# Mutations in a minibinder against a DUF1465 family protein

Target, a DUF1465 family protein: MQDIDDYQPEARITPRLIESLYIEAMLLADEARAYFDEAGREERTTLDSFVRVGFACESLKVTTRIMHIVAWLLTQKAVESGEINPGSERRPDRRLGHAGDSDEAVVVQLPATAQRLVSASQDLYARVKRLDEEASAETPVTSPARALMGRLERDLFSGRDLTA

Starting minibinder: MRRELREARDAYSKLEERLERLQRRARRDEDDDDDDDDDEFIREADELEDMILALFELFLRDARRIARRRR

In silico complex, binder last:
């Protein structure tokens, strides 16, 4: 039987965490949309043609990151509400979507607000990516309950299952 | 995911390909001082930017609608 007296905090996706991240993501999304549609339109007019193409590329990368973050968070909320079955959020088409890396040589030439939005989108994407990876590592591949029980029975204090 | 969110994501992927091609063209023409070429790169970049923002705004509207229904 499991020892219940010595608990470690678990890294788990909770409804409270998901709601907090959704609020953060939508605030970032509104900031990005407003900037690129307003001040960014004026600021990019001072860029030469090569850097202006780069501005568009980086705006795509920023908005792509946010779209993947939001889509992932909506999937988690759908599981929480019972709209989709638990575990189905780990299907490959429901995992965090890939977002391309920013080109740092281009980013340093962009207006300051654009640089901040690049950085903020990267930070949030990395945080969500960690959650997505941790959730996938916890899901058994084929027969979850039986595989886990069999492994525990075979372990019989054989030590730890840590890998370096 | 909703059909509309998937469609926005697919359209975004196509825009990414177009921007990558545009960036490669702009890099190859960087040594050319012809202002007409610069105007073409600027116009195409602005067109792609407008499409990016329109799709992003539509995505966010759909995302808010989906999230609100769970309330």
């Amino acid at each position: 039987m499991q020892d219940i007296d010595d608990y470690q905090p678990e890294a788990r996706i909770t409804p409270r965490l998901i709601e907090s991240l959704y609020i953060e993501a939508m605030l970032l999304a509104d900031e990005a949309r407003a900037y690129f549609d307003e001040a960014g339109r004026e600021e990019r007019t001072t860029l030469d043609s090569f850097v202006r193409v780069g501005f568009a590329c980086e705006s795509l990368k920023v908005t792509t990151r946010i779209m993947h973050i939001v889509a992932w968070l909506l999937t988690q909320k759908a599981v929480e509400s019972g709209e989709i079955n638990p575990g189905s959020e780990r299907r490959p088409d429901r995992r965090l979507g890939h977002a391309g890396d920013s080109d740092e040589a281009v980013v340093v030439q962009l207006p300051a607000t654009a640089q901040r939005l690049v950085s903020a989108s990267q930070d949030l994407y990395a945080r969500v990516k960690r959650l997505d990876e941790e959730a996938s590592a916890e899901t058994p591949v084929t027969s979850p309950a039986r595989a886990l029980m069999g492994r525990l029975e075979r372990d019989l204090f054989s030590g730890r299952d840590l890998t370096a | 995911m909703r059909r509309e969110l998937r469609e926005a994501r697919d359209a975004y992927s196509k825009l990414e390909e177009r921007l990558e091609r545009l960036q490669r063209r702009a890099r190859r023409d960087e040594d050319d001082d012809d202002d007409d070429d610069d105007d073409e790169f600027i116009r195409e970049a602005d067109e792609l930017e407008d499409m990016i923002l329109a799709l992003f705004e539509l995505f966010l509207r759909d995302a808010r609608r989906i999230a609100r229904r769970r309330r």

All structures and binding effects below are computed predictions that would need testing by experiment.

## Trial 1: A45Q

With A45Q, the binder ends up with weaker predicted binding than the starting design, which remains the parent sequence until a variant improves on it. A45, in the binder's second helix, rests against target V53. Glutamine adds contact with target R52 and a hydrogen bond to the V53 backbone, but binder D38 loses its hold on target S49. The longer polar side chain may disturb the neighboring fit.

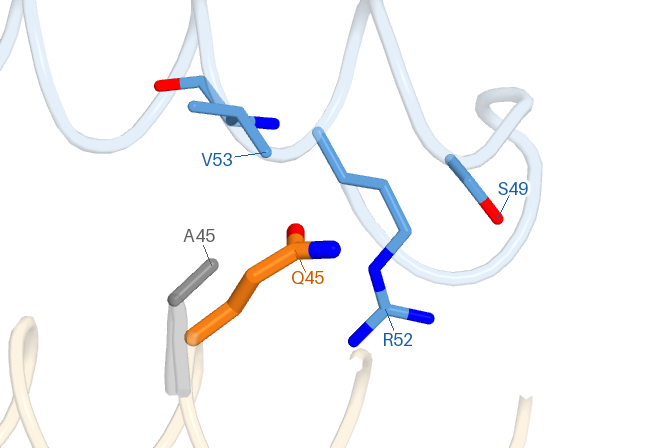
A45Q, with the old side chain in gray, the new one in orange and target S49, R52 and V53 in blue. Only one of the repeated predictions is pictured each time, with dashes for its possible hydrogen bonds; only those that persist from model to model count as bonds in the text.

## Trial 2: E49W

Per the model, E49W probably lowers affinity for the target. In the second helix, E49 forms a salt bridge with target R44 and a hydrogen bond with S59. Tryptophan gains contact with target F36, G40 and A56 but gives up both polar interactions, and the added surface apparently does not repay that loss.

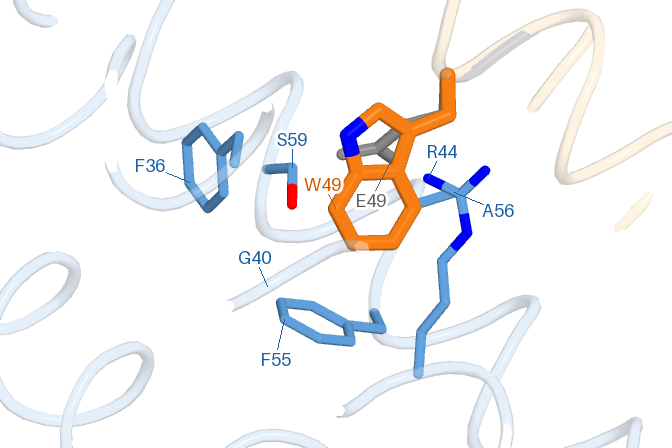
E49W beside target F36, G40, R44, F55, A56 and S59.

## Trial 3: D38Q+A45I+L53Y

Modeling suggests that, with D38Q+A45I+L53Y, the binder retains its affinity. All three positions lie in the second helix. Q38 preserves the hydrogen bond to target S49, and I45 reaches R52 as well as V53. Y53 stays against target F36 and exchanges leucine's contact with D37 for a hydrogen bond to S59. Elsewhere, binder E49 gains a salt bridge with target R52 while binder D46 loses one with R44, so gains and losses may cancel.

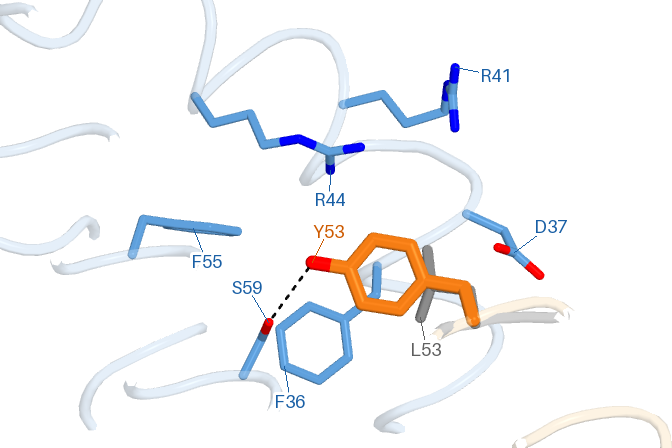
L53Y among target F36, D37, R41, R44, F55 and S59.

## Trial 4: L22F+A26I+A63Y

The binder is changed by L22F+A26I+A63Y, and what follows is a large impairment of predicted binding. Each larger side chain finds more target surface: in the first helix, F22 adds C57 to V53 and I26 closes on V53, while Y63 in the second meets V70 and L74. However, binder Y12 loses its hydrogen bond to target T63, and binder L19 and Q23 lose contact with A56 and V53, respectively. The combined bulk may displace the first helix.

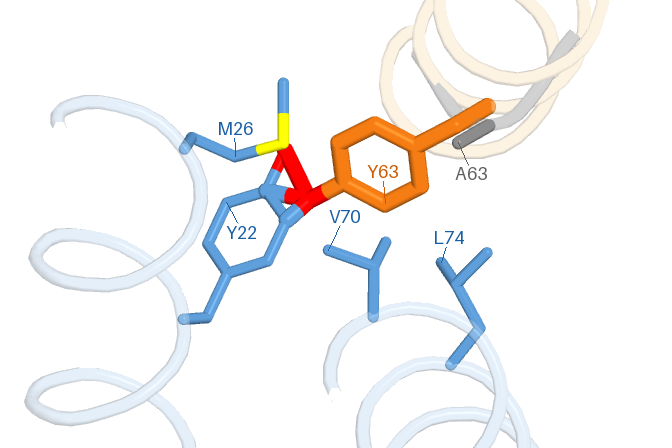
A63Y near target Y22, M26, V70 and L74.

## Trial 5: R2W

The R2W variant shows essentially unchanged predicted binding. R2, in the binder's N-terminal loop, only grazes target E83, whereas tryptophan lies against T75 and R94. Binder L5 gains contact with target A71, and binder F56 loses M67. The exchange brings no clear benefit, so the parent sequence stands.

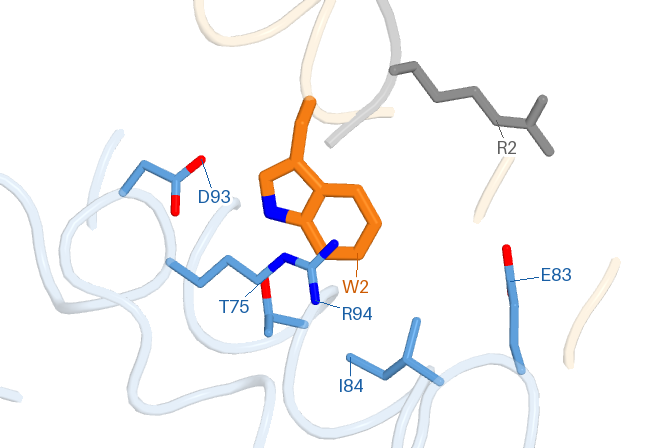
R2W with target T75, E83, I84, D93 and R94.

## Trial 6: M1L+L22V+A45M

As for M1L+L22V+A45M, the binder ends up binding worse in the prediction. Its first residue moves from target A71 to L74, the shorter V22 almost loses V53, and M45 reaches R52 in addition to V53. The hydrogen bond from binder D38 to target S49 disappears, as it does with A45Q. Poorer coverage of V53 and crowding around binder position 45 are both plausible causes, but this trial cannot separate them.

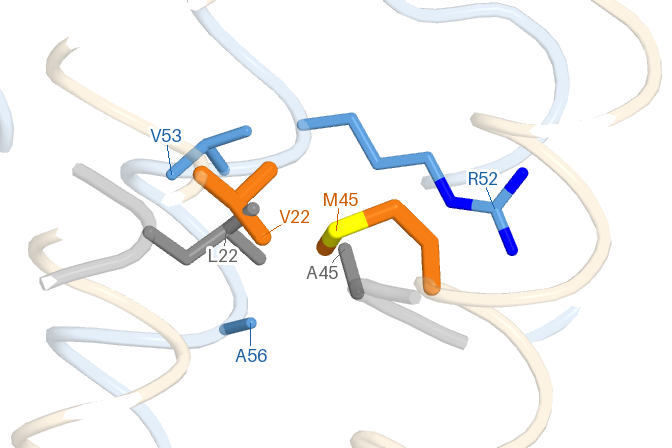
A45M and L22V around target R52, V53 and A56.

## Trial 7: Q23I+E30F+L53W

Per the model, Q23I+E30F+L53W probably weakens binding. In the first helix, I23 keeps glutamine's contact with target C57 but loses V53, and F30 covers S49 and F50, where glutamate makes little contact. W53 leaves target D37 and spreads across A32, R33, F36, S59 and T63, while binder F56 loses R33. Tryptophan may crowd this aromatic neighbor, although the other mutations could share responsibility.

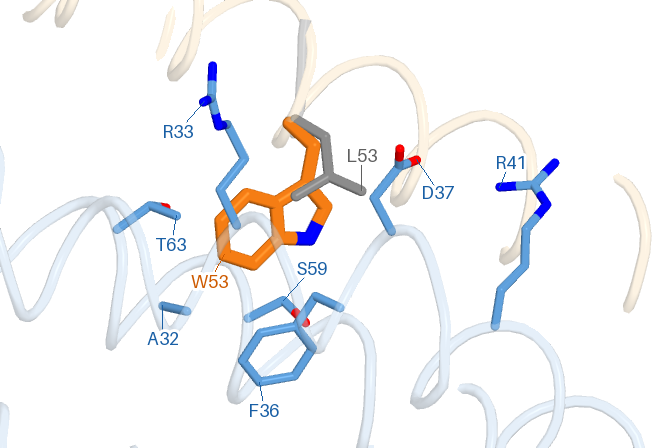
L53W among target A32, R33, F36, D37, S59 and T63.

## Trial 8: R9F

Modeling suggests that, upon R9F, the binder gains affinity for the target. R9 in the first helix contacts target H68; phenylalanine keeps that contact and adds M67 and A71. This largely nonpolar patch probably suits an aromatic ring better than a flexible, charged side chain that is costly to remove from water. The variant becomes the parent sequence.

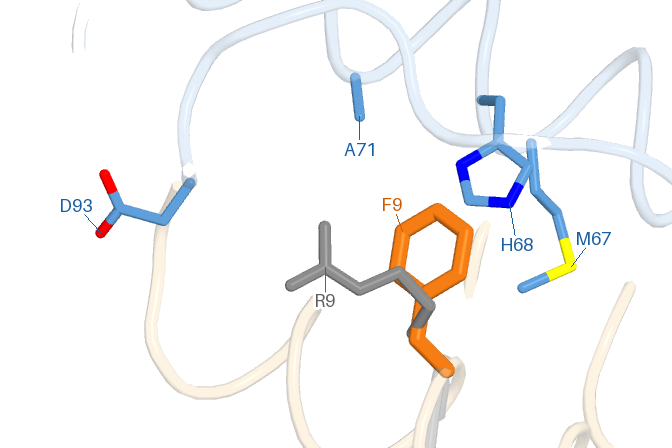
R9F beside target M67, H68, A71 and D93.

## Trial 9: Y12L+I52K+E57Y

The binder is changed by Y12L+I52K+E57Y, with no net effect on computed binding. In the first helix, L12 keeps tyrosine's contacts with target L60, T64 and M67 but lacks its hydrogen bond to T63. In the second, K52 still touches target L60 and adds hydrogen bonds to S59 and T63, which may compensate. Y57 lies against target R33, as glutamate does.

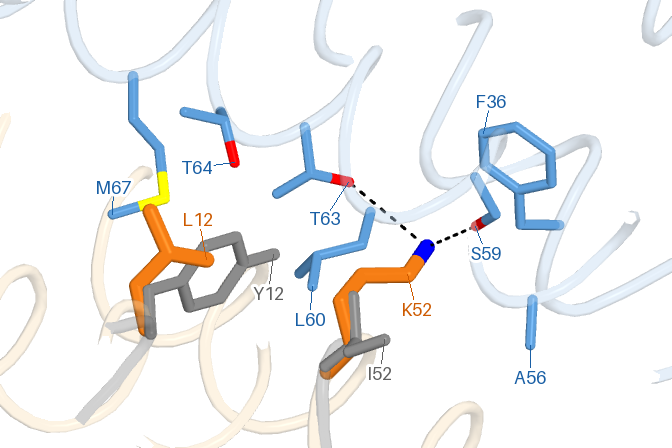
Y12L and I52K with target S59, L60, T63, T64 and M67.

## Trial 10: Q23F

The Q23F variant shows about the same predicted binding as the parent sequence. Phenylalanine retains glutamine's contacts with target V53 and C57 and extends from the first helix to F50, G54 and V106. A ring seems well suited to this nonpolar surface, and the contacts do not explain the absence of a gain.

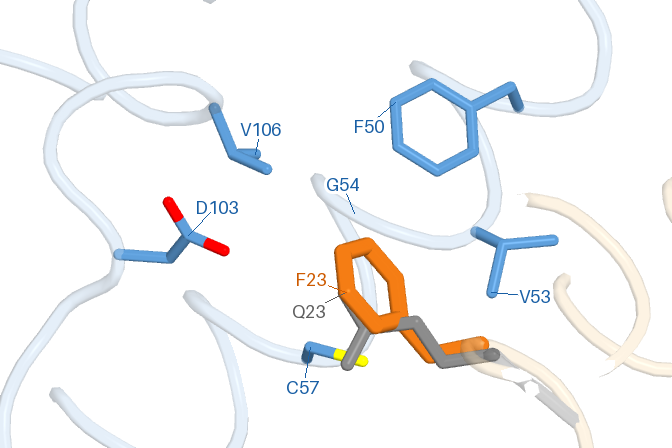
Q23F among target F50, V53, G54, C57 and V106.

## Trial 11: Y12E

With Y12E, the binder ends up binding about as well as before in the model. Glutamate gives up target L60 and T63, stays against T64 and M67, and forms a hydrogen bond with T64. Binder I52 now reaches target T63, and binder L55 replaces F56 against M67, so neighboring residues may make up for the missing ring.

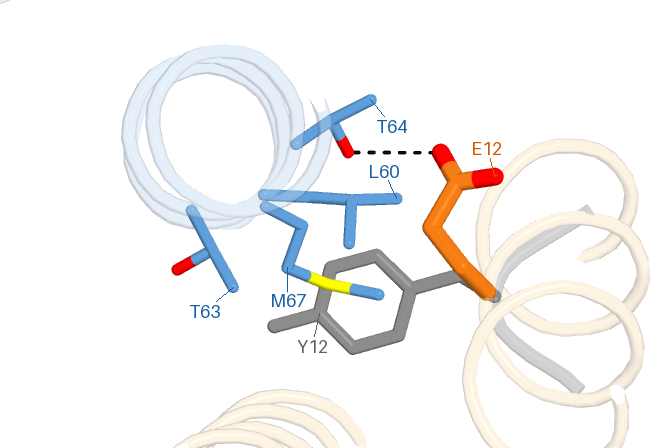
Y12E beside target L60, T63, T64 and M67.

## Trial 12: R2W+E30R+R70L

Per the model, R2W+E30R+R70L probably boosts affinity for the target. In the parent sequence, neither R2 nor E30 has a stable target contact. W2 now lies across target A71, L74, T75 and A78, with hydrogen bonding to T75 and the A71 backbone, and R30 leans on F50. Near the end of the second helix, L70 keeps contact with target K77 and A78, while the salt bridge to E83 passes from binder R70 to R69. The backbone of binder M1 also gains hydrogen bonds to target D93.

Better anchoring of both termini is a reasonable interpretation, but no single mutation can be credited, and R2W alone is neutral in the starting design. All three join R9F in the new parent sequence.

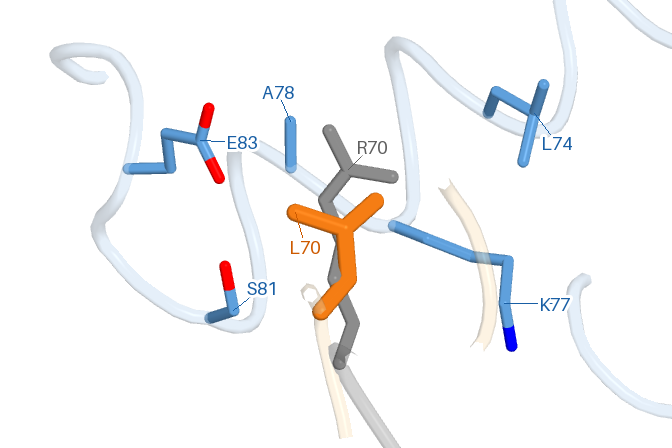
R70L with target L74, K77, A78, S81 and E83.

## Trial 13: R27E+F41L+E57K

Modeling suggests that, with R27E+F41L+E57K, the binder keeps its affinity. Position 27 in the first helix touches target F50 with either charge, and L41 in the second sits more firmly against S49 than phenylalanine does. K57 turns a like-charge approach to target D37 into a salt bridge. However, binder R64 loses its bridge to target D30, which may offset the improved pairing.

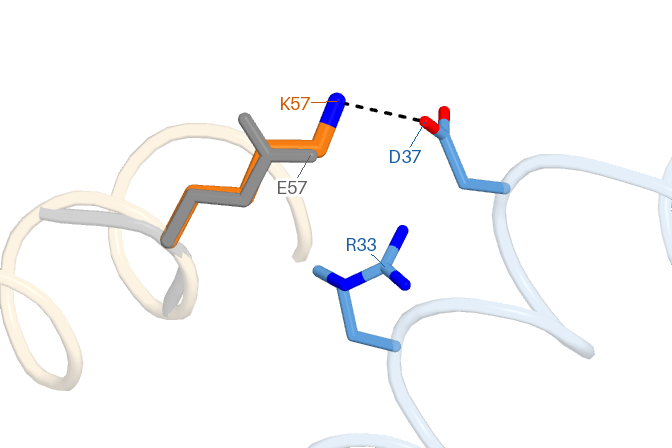
E57K near target R33 and D37.

## Trial 14: L22Y+R27N+I66S

The binder is changed by L22Y+R27N+I66S, and predicted binding falls sharply. Y22 loses leucine's contact with target V53 and finds no stable replacement, N27 scarcely reaches F50, and S66 in the second helix offers L74 a small polar group in place of isoleucine. The hydrogen bonds from binder M1 to target D93 and from W2 to the A71 backbone also disappear. Poorer coverage of nonpolar target residues is a likely cause, although the share of each mutation is unknown.

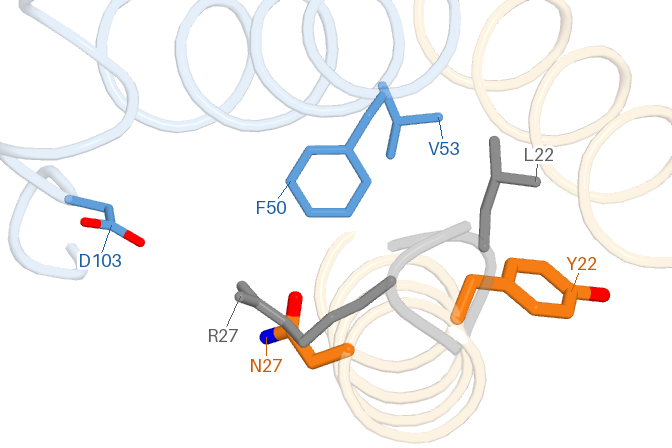
L22Y and R27N around target F50, V53 and D103.

## Trial 15: L19A+F41I+R69A

The L19A+F41I+R69A variant shows little change in modeled binding. Alanine in the first helix surrenders most of L19's contact with target A56, C57 and L60, I41 settles against S49, and A69 cannot form the salt bridge to E83. New contacts, including binder L48 with target A56, may compensate. The same N-terminal hydrogen bonds vanish as in trial 14, suggesting that their loss alone does not explain that decline.

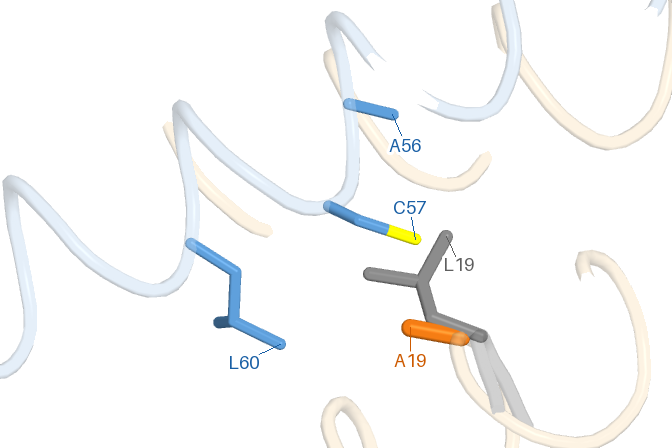
L19A facing target A56, C57 and L60.

## Trial 16: L5I+Q23Y+R64L

As for L5I+Q23Y+R64L, the binder ends up with much the same predicted affinity. Y23 adds target F50 and V106 to glutamine's contacts and forms a hydrogen bond with D103. Meanwhile, I5 in the first helix draws away from target A71, L64 in the second keeps M26 but loses the D30 salt bridge, and the same N-terminal hydrogen bonds are lost. Again, a ring at binder position 23 comes without a net gain.

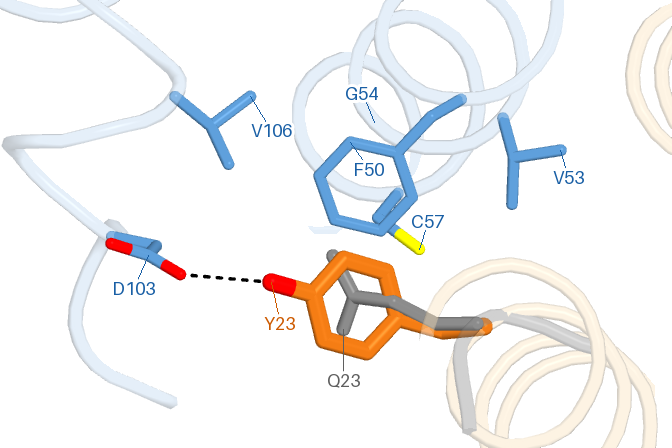
Q23Y among target F50, V53, C57, D103 and V106.

## Trial 17: E16K

Per the model, E16K probably does not alter affinity for the target. Both side chains reach from the first helix to target L60. This contact presumably relies on the methylene groups that glutamate and lysine share, leaving the terminal charge with little influence.

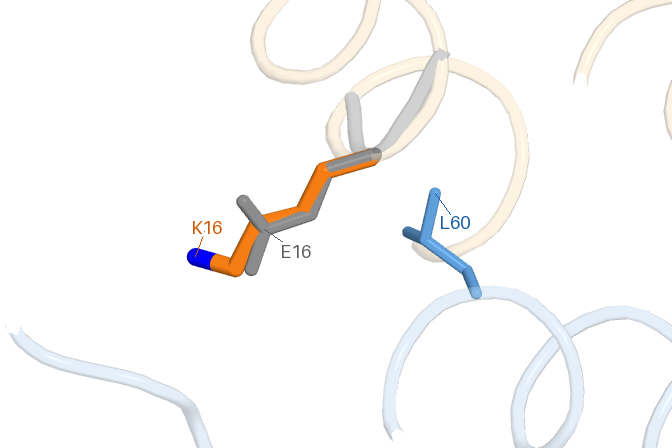
E16K beside target L60.

## Trial 18: Y12K

Modeling suggests that, upon Y12K, the binder retains its affinity. Lysine stays against target T64 and M67 but loses L60 and the hydrogen bond to T63. As with Y12E, binder I52 and L55 pick up target T63 and M67, respectively. Tolerance of either charge suggests that tyrosine is dispensable here, and the parent sequence is kept.

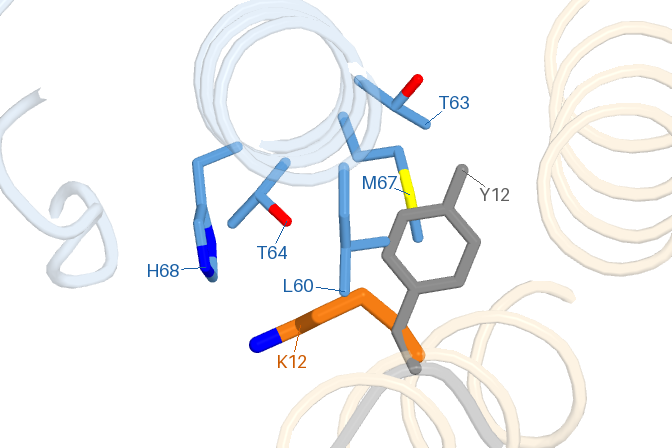
Y12K with target L60, T63, T64, M67 and H68.

## The final design: R2W+R9F+E30R+R70L

The best design comes from trial 12 and is predicted to bind far better than the starting minibinder.

Final sequence: MWRELREAFDAYSKLEERLERLQRRARRDRDDDDDDDDDEFIREADELEDMILALFELFLRDARRIARRLR

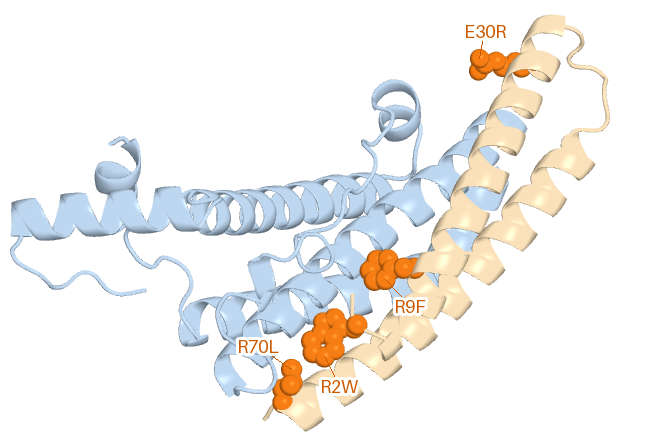
The final complex, with the target in pale blue, the binder in pale orange and the side chains changed by R2W+R9F+E30R+R70L as orange spheres.

## What this target wants from a binder

The predictions favor nonpolar coverage of the target's helical surface from M67 to A78. The clearest evidence is for phenylalanine at binder position 9, against target M67, H68 and A71. Binder W2 and L70 extend this coverage and are favored as a set with R30, which meets target F50.

The predictions also favor keeping binder E49, whose carboxylate suits target R44 and S59, and a compact nonpolar fit around target V53. There, binder position 45 does well with alanine and tolerates isoleucine in combination. Leucine appears preferable at binder position 22, since every variant replacing it fares worse, though always alongside other mutations. Binder F56, F59 and L60 supply further nonpolar contact, and D46 and D50 pair with target arginines, but their importance rests on the modeled structure alone.

Binder positions 12 and 16 accept either charge, and added contact at position 23 brings no predicted gain. The predictions disfavor glutamine at 45 and tryptophan at 49 and, less certainly, methionine at 45, tryptophan at 53 and simultaneous enlargement of 22, 26 and 63. A larger side chain is expected to help only where it suits the target surface without unsettling the fit already in place.